# Side-chain swaps in a minibinder for a halobacterial protein

The target is a putative transcriptional regulator from Halobacteria.

Target sequence: MVETNQFQEAVSTPTDGEGCCSPAPQPDAAVVEADVRLLSALASETRYEALRVLADAEGERCACEIERALPVSQSAVSQALGALYDAGLVERRKEGRWRYYRPTERARAVIETLDAVRSERR

Starting binder sequence: SYEELVDLIDEYAFDDIQAFAPALDAYDAGRISEAEAVRRVRRILDDILRENPDNANLRELRRRIDEEYLQ

Folding the sequences together gives this model.
């Protein structure tokens, strides 16, 4: 016969007052700040569209390809790419005057989550 | 120096390089002086900032150009 490690039912009963009126633990402030920064960067049609254009590619895209894909000015594209970079959503490199961009792994994960949620409703 | 100007653009205006390219290319081709290239870059930067006045990196670029090249 295998004996369980606890036959006593005499475990202490939680007090209802403590469980009901106890304050919930605060979320980690650093995590909240990072997540809000990420979500705020995506809360723009231009920035989000630019990120999707990059994610649809198998490699890098130059800024000119993004400018052709979006109905906004070159300056608006430049601002969007800078903001995505600052938020950790794109990587960038230069080759002479050419600027190349790709999504970060974090950005790809967010896009995959959004696509998964959308597909579940279809 | 011109190299310092390009380094500042790469640091503070990386994503805006194509806006400055006409001025930089004119200098590289020997068509204008360094001083004229600086003036053209500064003018283009003002145009970008007029559309995007809150861009901290571009404001810092403007400050650095004014202090290091234009007073």
């Amino acid at each position: 016969m295998v004996e369980t490690n606890q036959f006593q039912e005499a475990v202490s009963t939680p007090t209802d007052g403590e469980g009901c009126c106890s304050p919930a633990p605060q979320p980690d402030a650093a995590v909240v700040e990072a997540d809000v920064r990420l979500l705020s960067a995506l809360a723009s049609e231009t920035r989000y569209e630019a990120l999707r254009v990059l994610a649809d590619a198998e490699g890098e895209r130059c800024a000119c390809e993004i400018e052709r894909a979006l109905p906004v000015s070159q300056s608006a594209v430049s601002q969007a790419l800078g903001a995505l970079y600052d938020a950790g959503l794109v990587e960038r490199r230069k080759e002479g005057r050419w600027r190349y961009y790709r999504p970060t792994e974090r950005a790809r994960a967010v896009i995959e989550t959004l696509d998964a949620v959308r597909s579940e409703r279809r | 120096s011109y190299e310092e100007l390009v380094d500042l653009i790469d640091e503070y205006a990386f994503d805006d390089i194509q806006a400055f390219a006409p001025a930089l290319d004119a200098y590289d081709a020997g068509r204008i002086s360094e001083a004229e290239a600086v003036r053209r870059v500064r003018r283009i930067l003002d145009d970008i900032l007029r559309e995007n006045p809150d861009n901290a990196n571009l404001r810092e670029l403007r400050r650095r150009i004014d202090e290091e090249y234009l007073q």

Every structure and effect on binding below comes from computation, not experiment.

## Variant 1

What's the verdict on swapping the binder's F to W at position 14 and D to S at position 28?

Result: Unfavourable, with far weaker predicted binding. Binder F14 lies against target strand residues R92, R93, K94 and R99, and binder D28 pairs with target R97. The variant has no reliable placement, and either swap could be responsible. The starting design remains the reference, the best design so far.

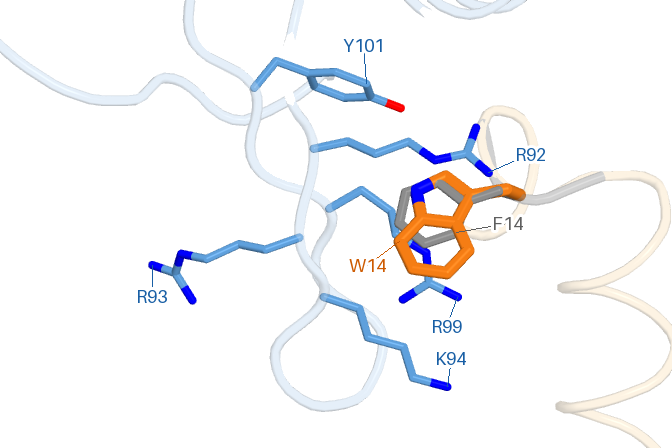
F to W at position 14, old side chain gray and new orange, with target R92, R93, K94 and R99 in blue. Dashes in these pictures mark polar contacts in a single prediction; some don't hold up in repeat predictions, and the text doesn't count them.

## Variant 2

How would you characterise I to L at position 9 with I to F at position 17?

Result: Essentially unchanged binding is predicted, so neither swap is kept. Position 9 makes no lasting contact either way, while binder F17 covers target R97 and R99 as isoleucine does.

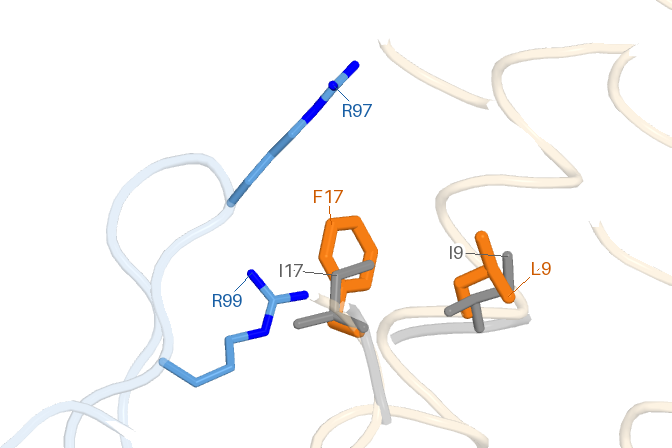
I to L at position 9 and I to F at position 17, with target R97 and R99.

## Variant 3

Is D to Y at position 10 with D to I at position 15 favourable or unfavourable?

Result: Strongly unfavourable in the prediction. Binder D10 forms salt bridges with target K94 and R99, and binder D15 with target R92. Neutral replacements cannot, which may explain why no dependable complex emerges.

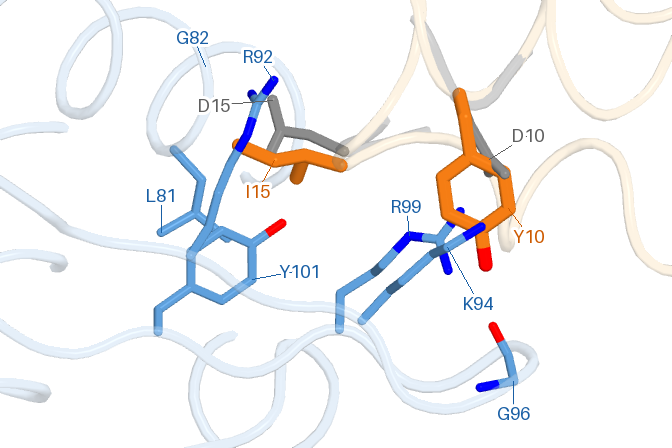
D to Y at position 10 and D to I at position 15, overlaid on the reference pose near target R92, K94 and R99.

## Variant 4

What's the verdict on D to Y at position 15 with Q to L at position 18?

Result: Unfavourable: modelled binding falls sharply, and the placement is uncertain. Tyrosine lacks the charge that suits target R92, and leucine lacks the amide of binder Q18, which hydrogen-bonds to the target backbone at R97.

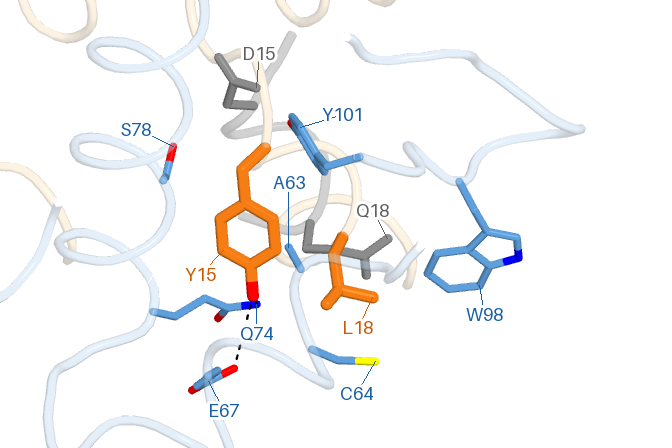
D to Y at position 15 and Q to L at position 18, with target S78, W98 and Y101.

## Variant 5

How does binding fare with Y to W at position 2 and D to E at position 10?

Result: Predicted binding is impaired. Position 2 loses a faint touch on target R97. Binder E10 keeps the salt bridges but stops packing against target K94, and binder D15 leaves target L81. Neither swap can be singled out.

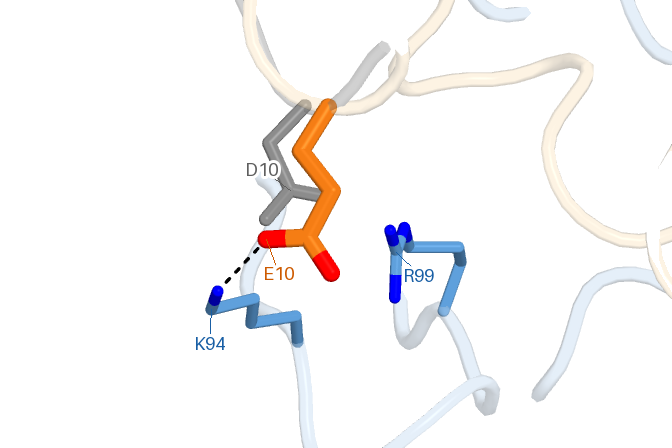
D to E at position 10, with target K94 and R99.

## Variant 6

Is F to D at position 14 favourable or unfavourable?

Result: Very unfavourable for computed binding, with no settled pose. Although the neighbouring target residues are basic, their long hydrocarbon stems probably need a ring to lie against, which a small acid cannot supply.

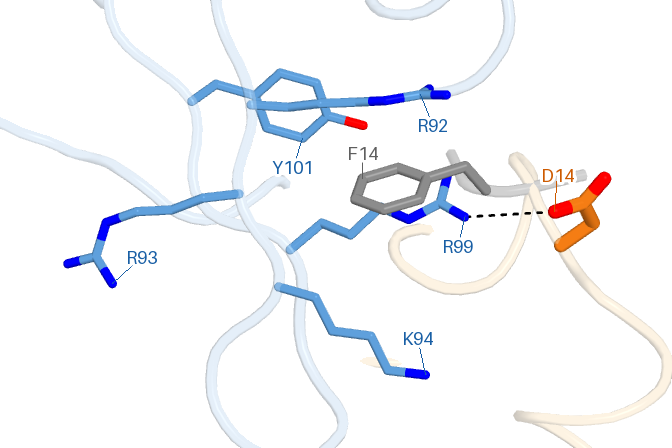
F to D at position 14, with target R92, R93, K94 and R99.

## Variant 7

What's the verdict on F to W at position 14 alone?

Result: Unfavourable, with much weaker binding expected. This swap suffices to unsettle the complex, without the position 28 change of variant 1. The site on the target's strands apparently fits phenylalanine but not the larger indole.

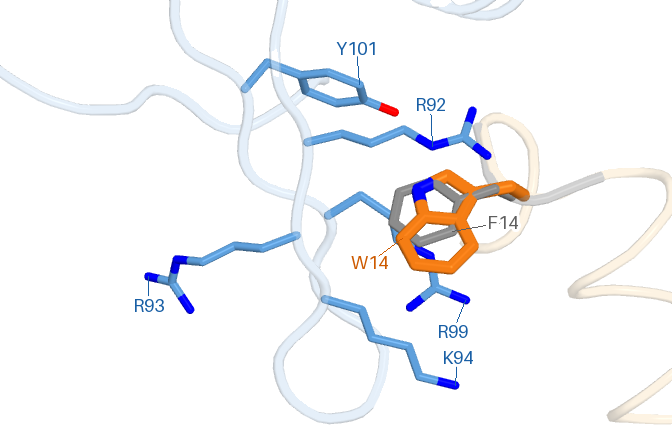
F to W at position 14, with target R92, K94, R99 and Y101.

## Variant 8

How would you characterise D to E at position 28?

Result: Predicted binding improves, making this the new reference. The salt bridge to target R97 persists, and hydrogen bonds appear from binder D15 to the target's G82 backbone and from binder N57 to target D86. The longer acid may let the binder settle more comfortably.

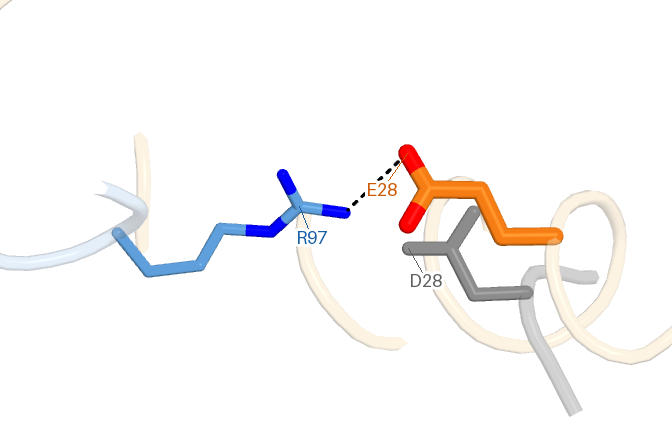
D to E at position 28, with target R97.

## Variant 9

Is D to F at position 16 with I to M at position 17 favourable or unfavourable?

Result: Favourable in the model, and both swaps join the reference. Position 16 trades a hydrogen bond to target Q79 for packing across target helix residues S75, S78 and Q79. Binder M17 still covers target R97 and R99. Binder Y2 and A21 gain contact with target R97, and binder Q18 with target W98, plausibly helping to offset losses at binder D10 and D15.

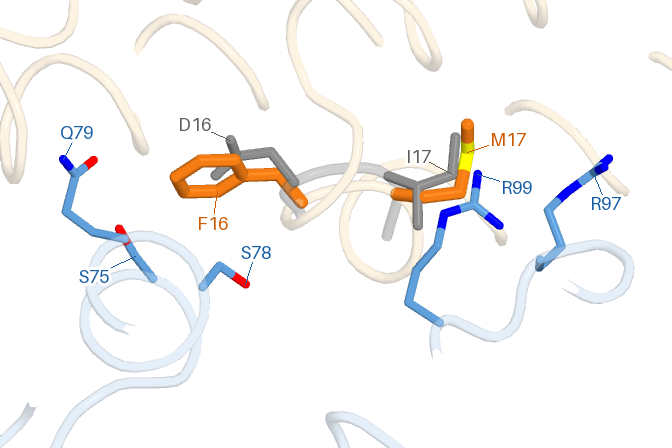
D to F at position 16 and I to M at position 17, with target S75, S78, Q79, R97 and R99.

## Variant 10

What's the verdict on A to I at position 21 with D to F at position 25?

Result: Unfavourable: expected binding is far weaker, with no trustworthy pose. Binder A21 touches target R97, and binder D25 pairs with its charge. Crowding, loss of the acid or both could be responsible.

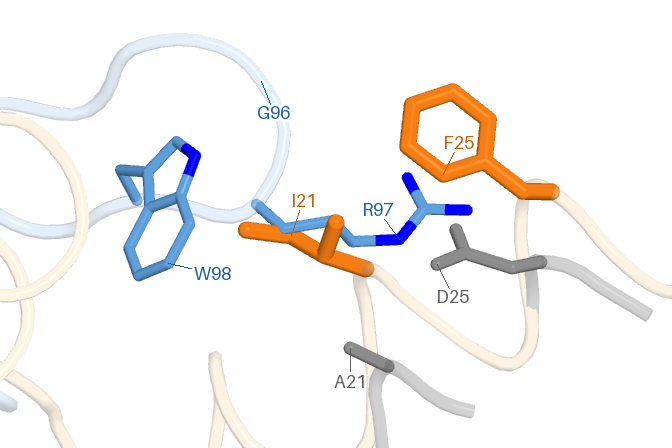
A to I at position 21 and D to F at position 25, overlaid on the reference pose near target R97 and W98.

## Variant 11

How does binding fare with D to S at position 25?

Result: Modelled binding is impaired. The salt bridge to target R97 becomes a hydrogen bond, and binder A21 loses touch with that arginine. Polarity seems an incomplete substitute for charge here.

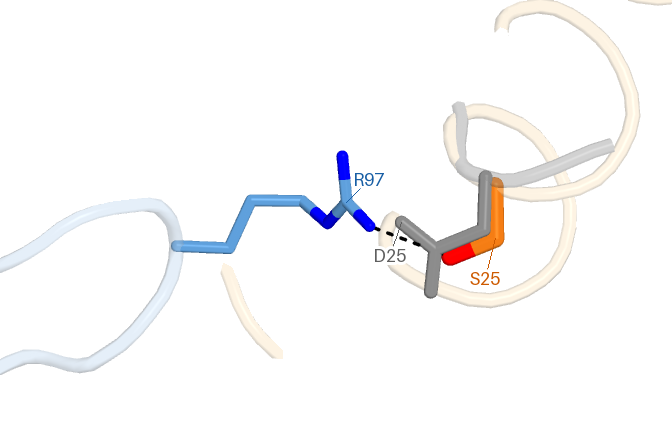
D to S at position 25, with target R97.

## Variant 12

Is A to L at position 19 with L to F at position 70 favourable or unfavourable?

Result: Favourable for predicted binding, and both swaps enter the reference. Binder A19 only grazes target Q74, whereas leucine rests against Q74 and S75. Position 70 makes no lasting contact, so position 19 is the likelier contributor, though it is not tested alone.

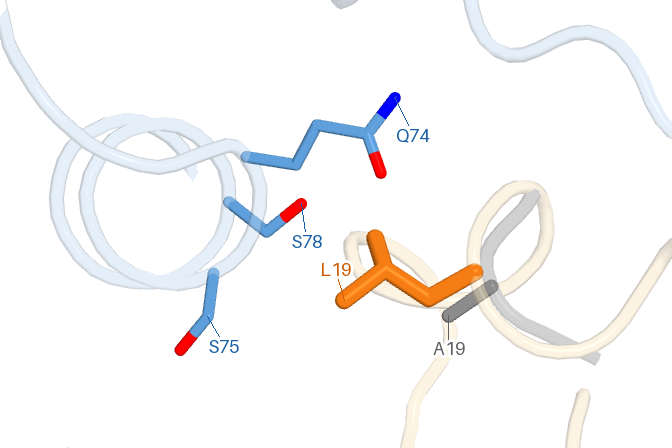
A to L at position 19, with target Q74, S75 and S78.

## Variant 13

What's the verdict on M to W at position 17?

Result: Unfavourable, with weaker computed binding. Tryptophan trades packing on target R97 for a hydrogen bond to its backbone. Binder Y2 and L24 lose that arginine, and binder F14 loses its backbone hydrogen bond to target R99. Since phenylalanine is tolerated in variant 2, tryptophan may exceed the available room.

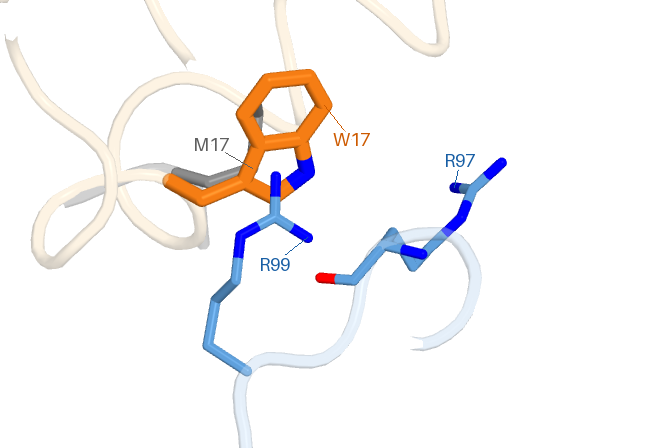
M to W at position 17, with target R97 and R99.

## Variant 14

How would you characterise F to P at position 16 with E to N at position 51?

Result: Predicted binding is severely impaired, and the pose is unresolved. Proline removes the ring lying on the target helix and may distort the binder's second helix. Asparagine may also miss the hydrogen bonds that binder E51 makes to target S73 and S75.

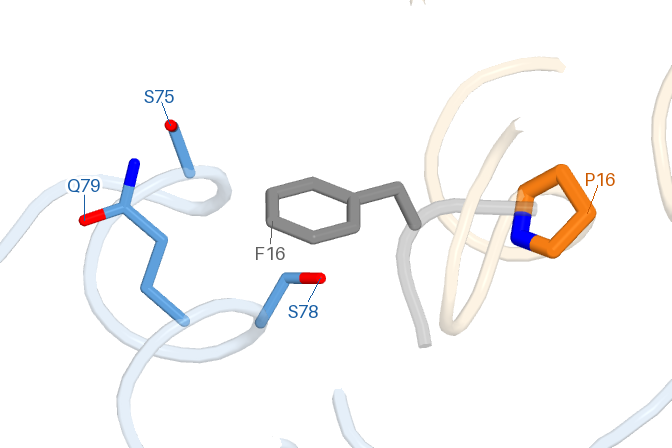
F to P at position 16, with target S75, S78 and Q79.

## Variant 15

Is D to L at position 15 favourable or unfavourable?

Result: Strongly unfavourable in the model, with no reliable complex. Binder D15 forms a salt bridge with target R92 and a hydrogen bond with target Y101. Leucine's side chain can do neither, suggesting that this site needs the acid.

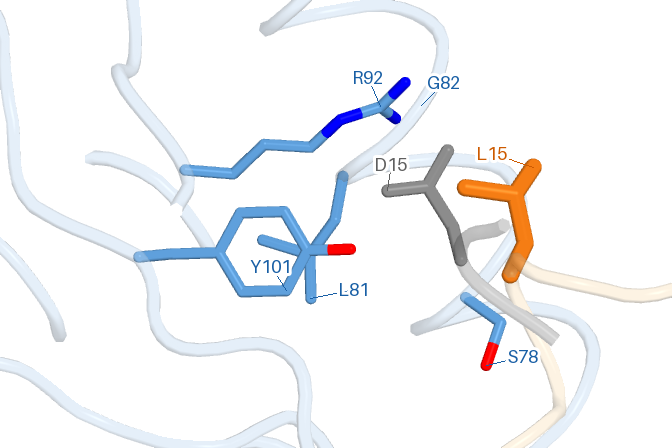
D to L at position 15, with target S78, R92 and Y101.

## Variant 16

What's the verdict on D to M at position 10 with E to R at position 51?

Result: Unfavourable: predicted binding drops steeply, and placement is uncertain. Methionine cannot pair with the charges of target K94 and R99, and arginine may suit target S73 and S75 less well than glutamate does. Their separate effects are unknown.

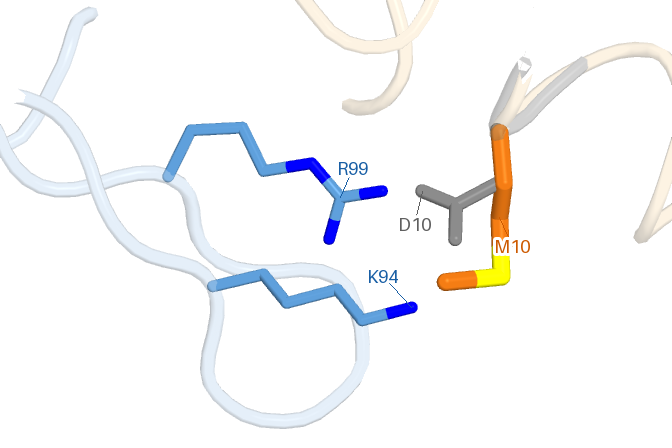
D to M at position 10, overlaid on the reference pose near target K94 and R99.

## Variant 17

How does binding fare with M to W at position 17 and Q to H at position 18?

Result: Computed binding is greatly impaired. The losses of variant 13 recur, and position 18 leaves target R97 and W98 for target E67. The larger drop than with tryptophan alone suggests that glutamine's contacts matter.

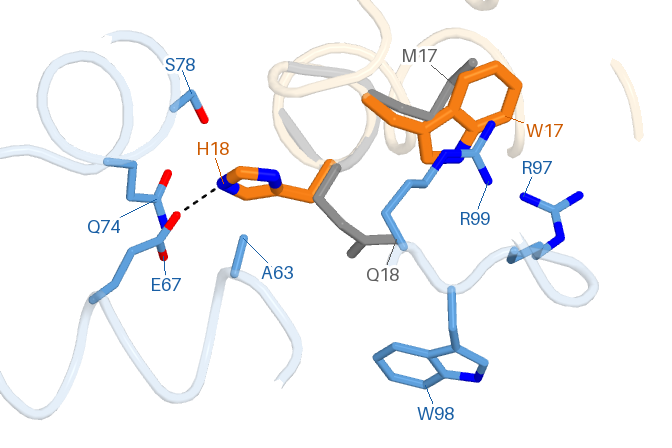
M to W at position 17 and Q to H at position 18, with target E67, R97, W98 and R99.

## Variant 18

Is F to D at position 16 favourable or unfavourable?

Result: Very unfavourable for expected binding. The restored aspartate only brushes target S78, where the ring spans S75, S78 and Q79, and binder D15 loses contact with target G82. This reversal isolates binder F16 as important to the reference.

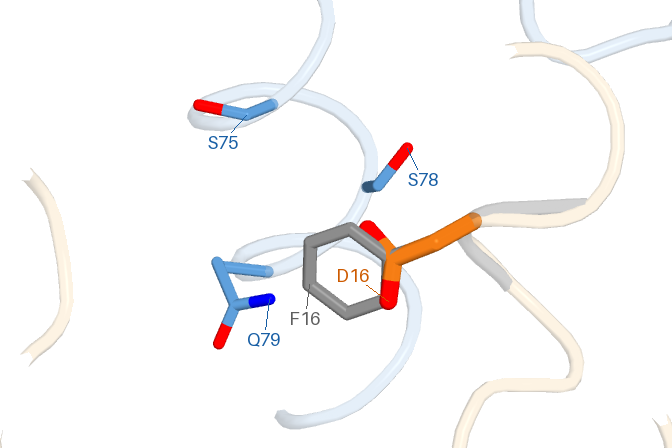
F to D at position 16, with target S75, S78 and Q79.

## Variant 19

What's the verdict on D to L at position 15 with Q to I at position 18?

Result: Unfavourable, with far weaker predicted binding and no dependable pose. The position 15 swap is already damaging alone. Isoleucine, lacking glutamine's amide for bonding to the target's R97 backbone, offers no rescue.

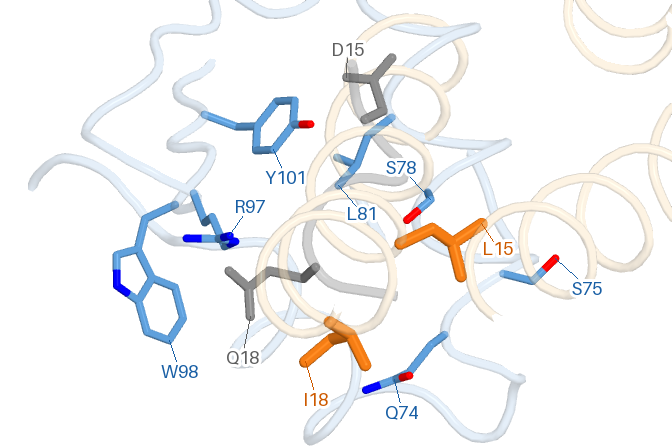
D to L at position 15 and Q to I at position 18, overlaid on the reference pose near target S78, R97, W98 and Y101.

## What the target wants

The best design is variant 12, predicted to bind far better than the start. It carries the new binder residues F16, M17, L19, E28 and F70.

Final sequence: SYEELVDLIDEYAFDFMQLFAPALDAYEAGRISEAEAVRRVRRILDDILRENPDNANLRELRRRIDEEYFQ

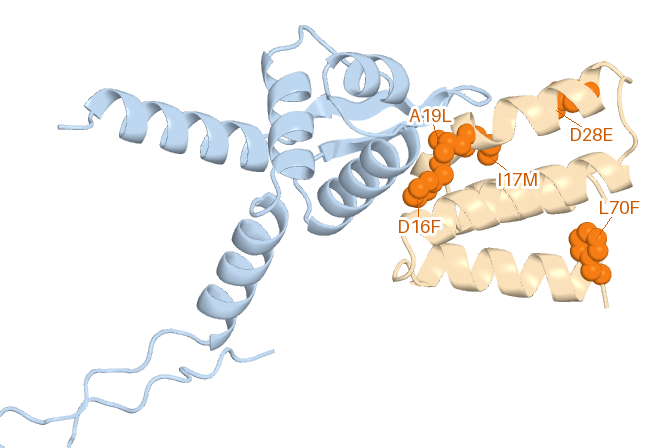
The final complex, target pale blue and binder pale orange, with side chains that differ from the start as orange spheres.

The predictions favour an interface carried mainly by the binder's second helix, with acids facing the target's basic residues. Binder D15 meets target R92, binder D25 and E28 meet target R97, and D10 in the binder's first helix meets target K94 and R99.

They also favour well-sized packing groups: phenylalanine at position 14 against the target's strands, and phenylalanine at 16 and probably leucine at 19 against its helix. Position 17 accepts methionine, isoleucine or phenylalanine, while glutamine appears best at 18 among the residues tried.

The models argue against tryptophan at 14 or 17, aspartate in place of the rings at 14 or 16, and removing the acid at 15 or 25. Replacing binder D10 or E51, enlarging A21 or putting proline at 16 also looks risky, though that evidence comes only from paired swaps.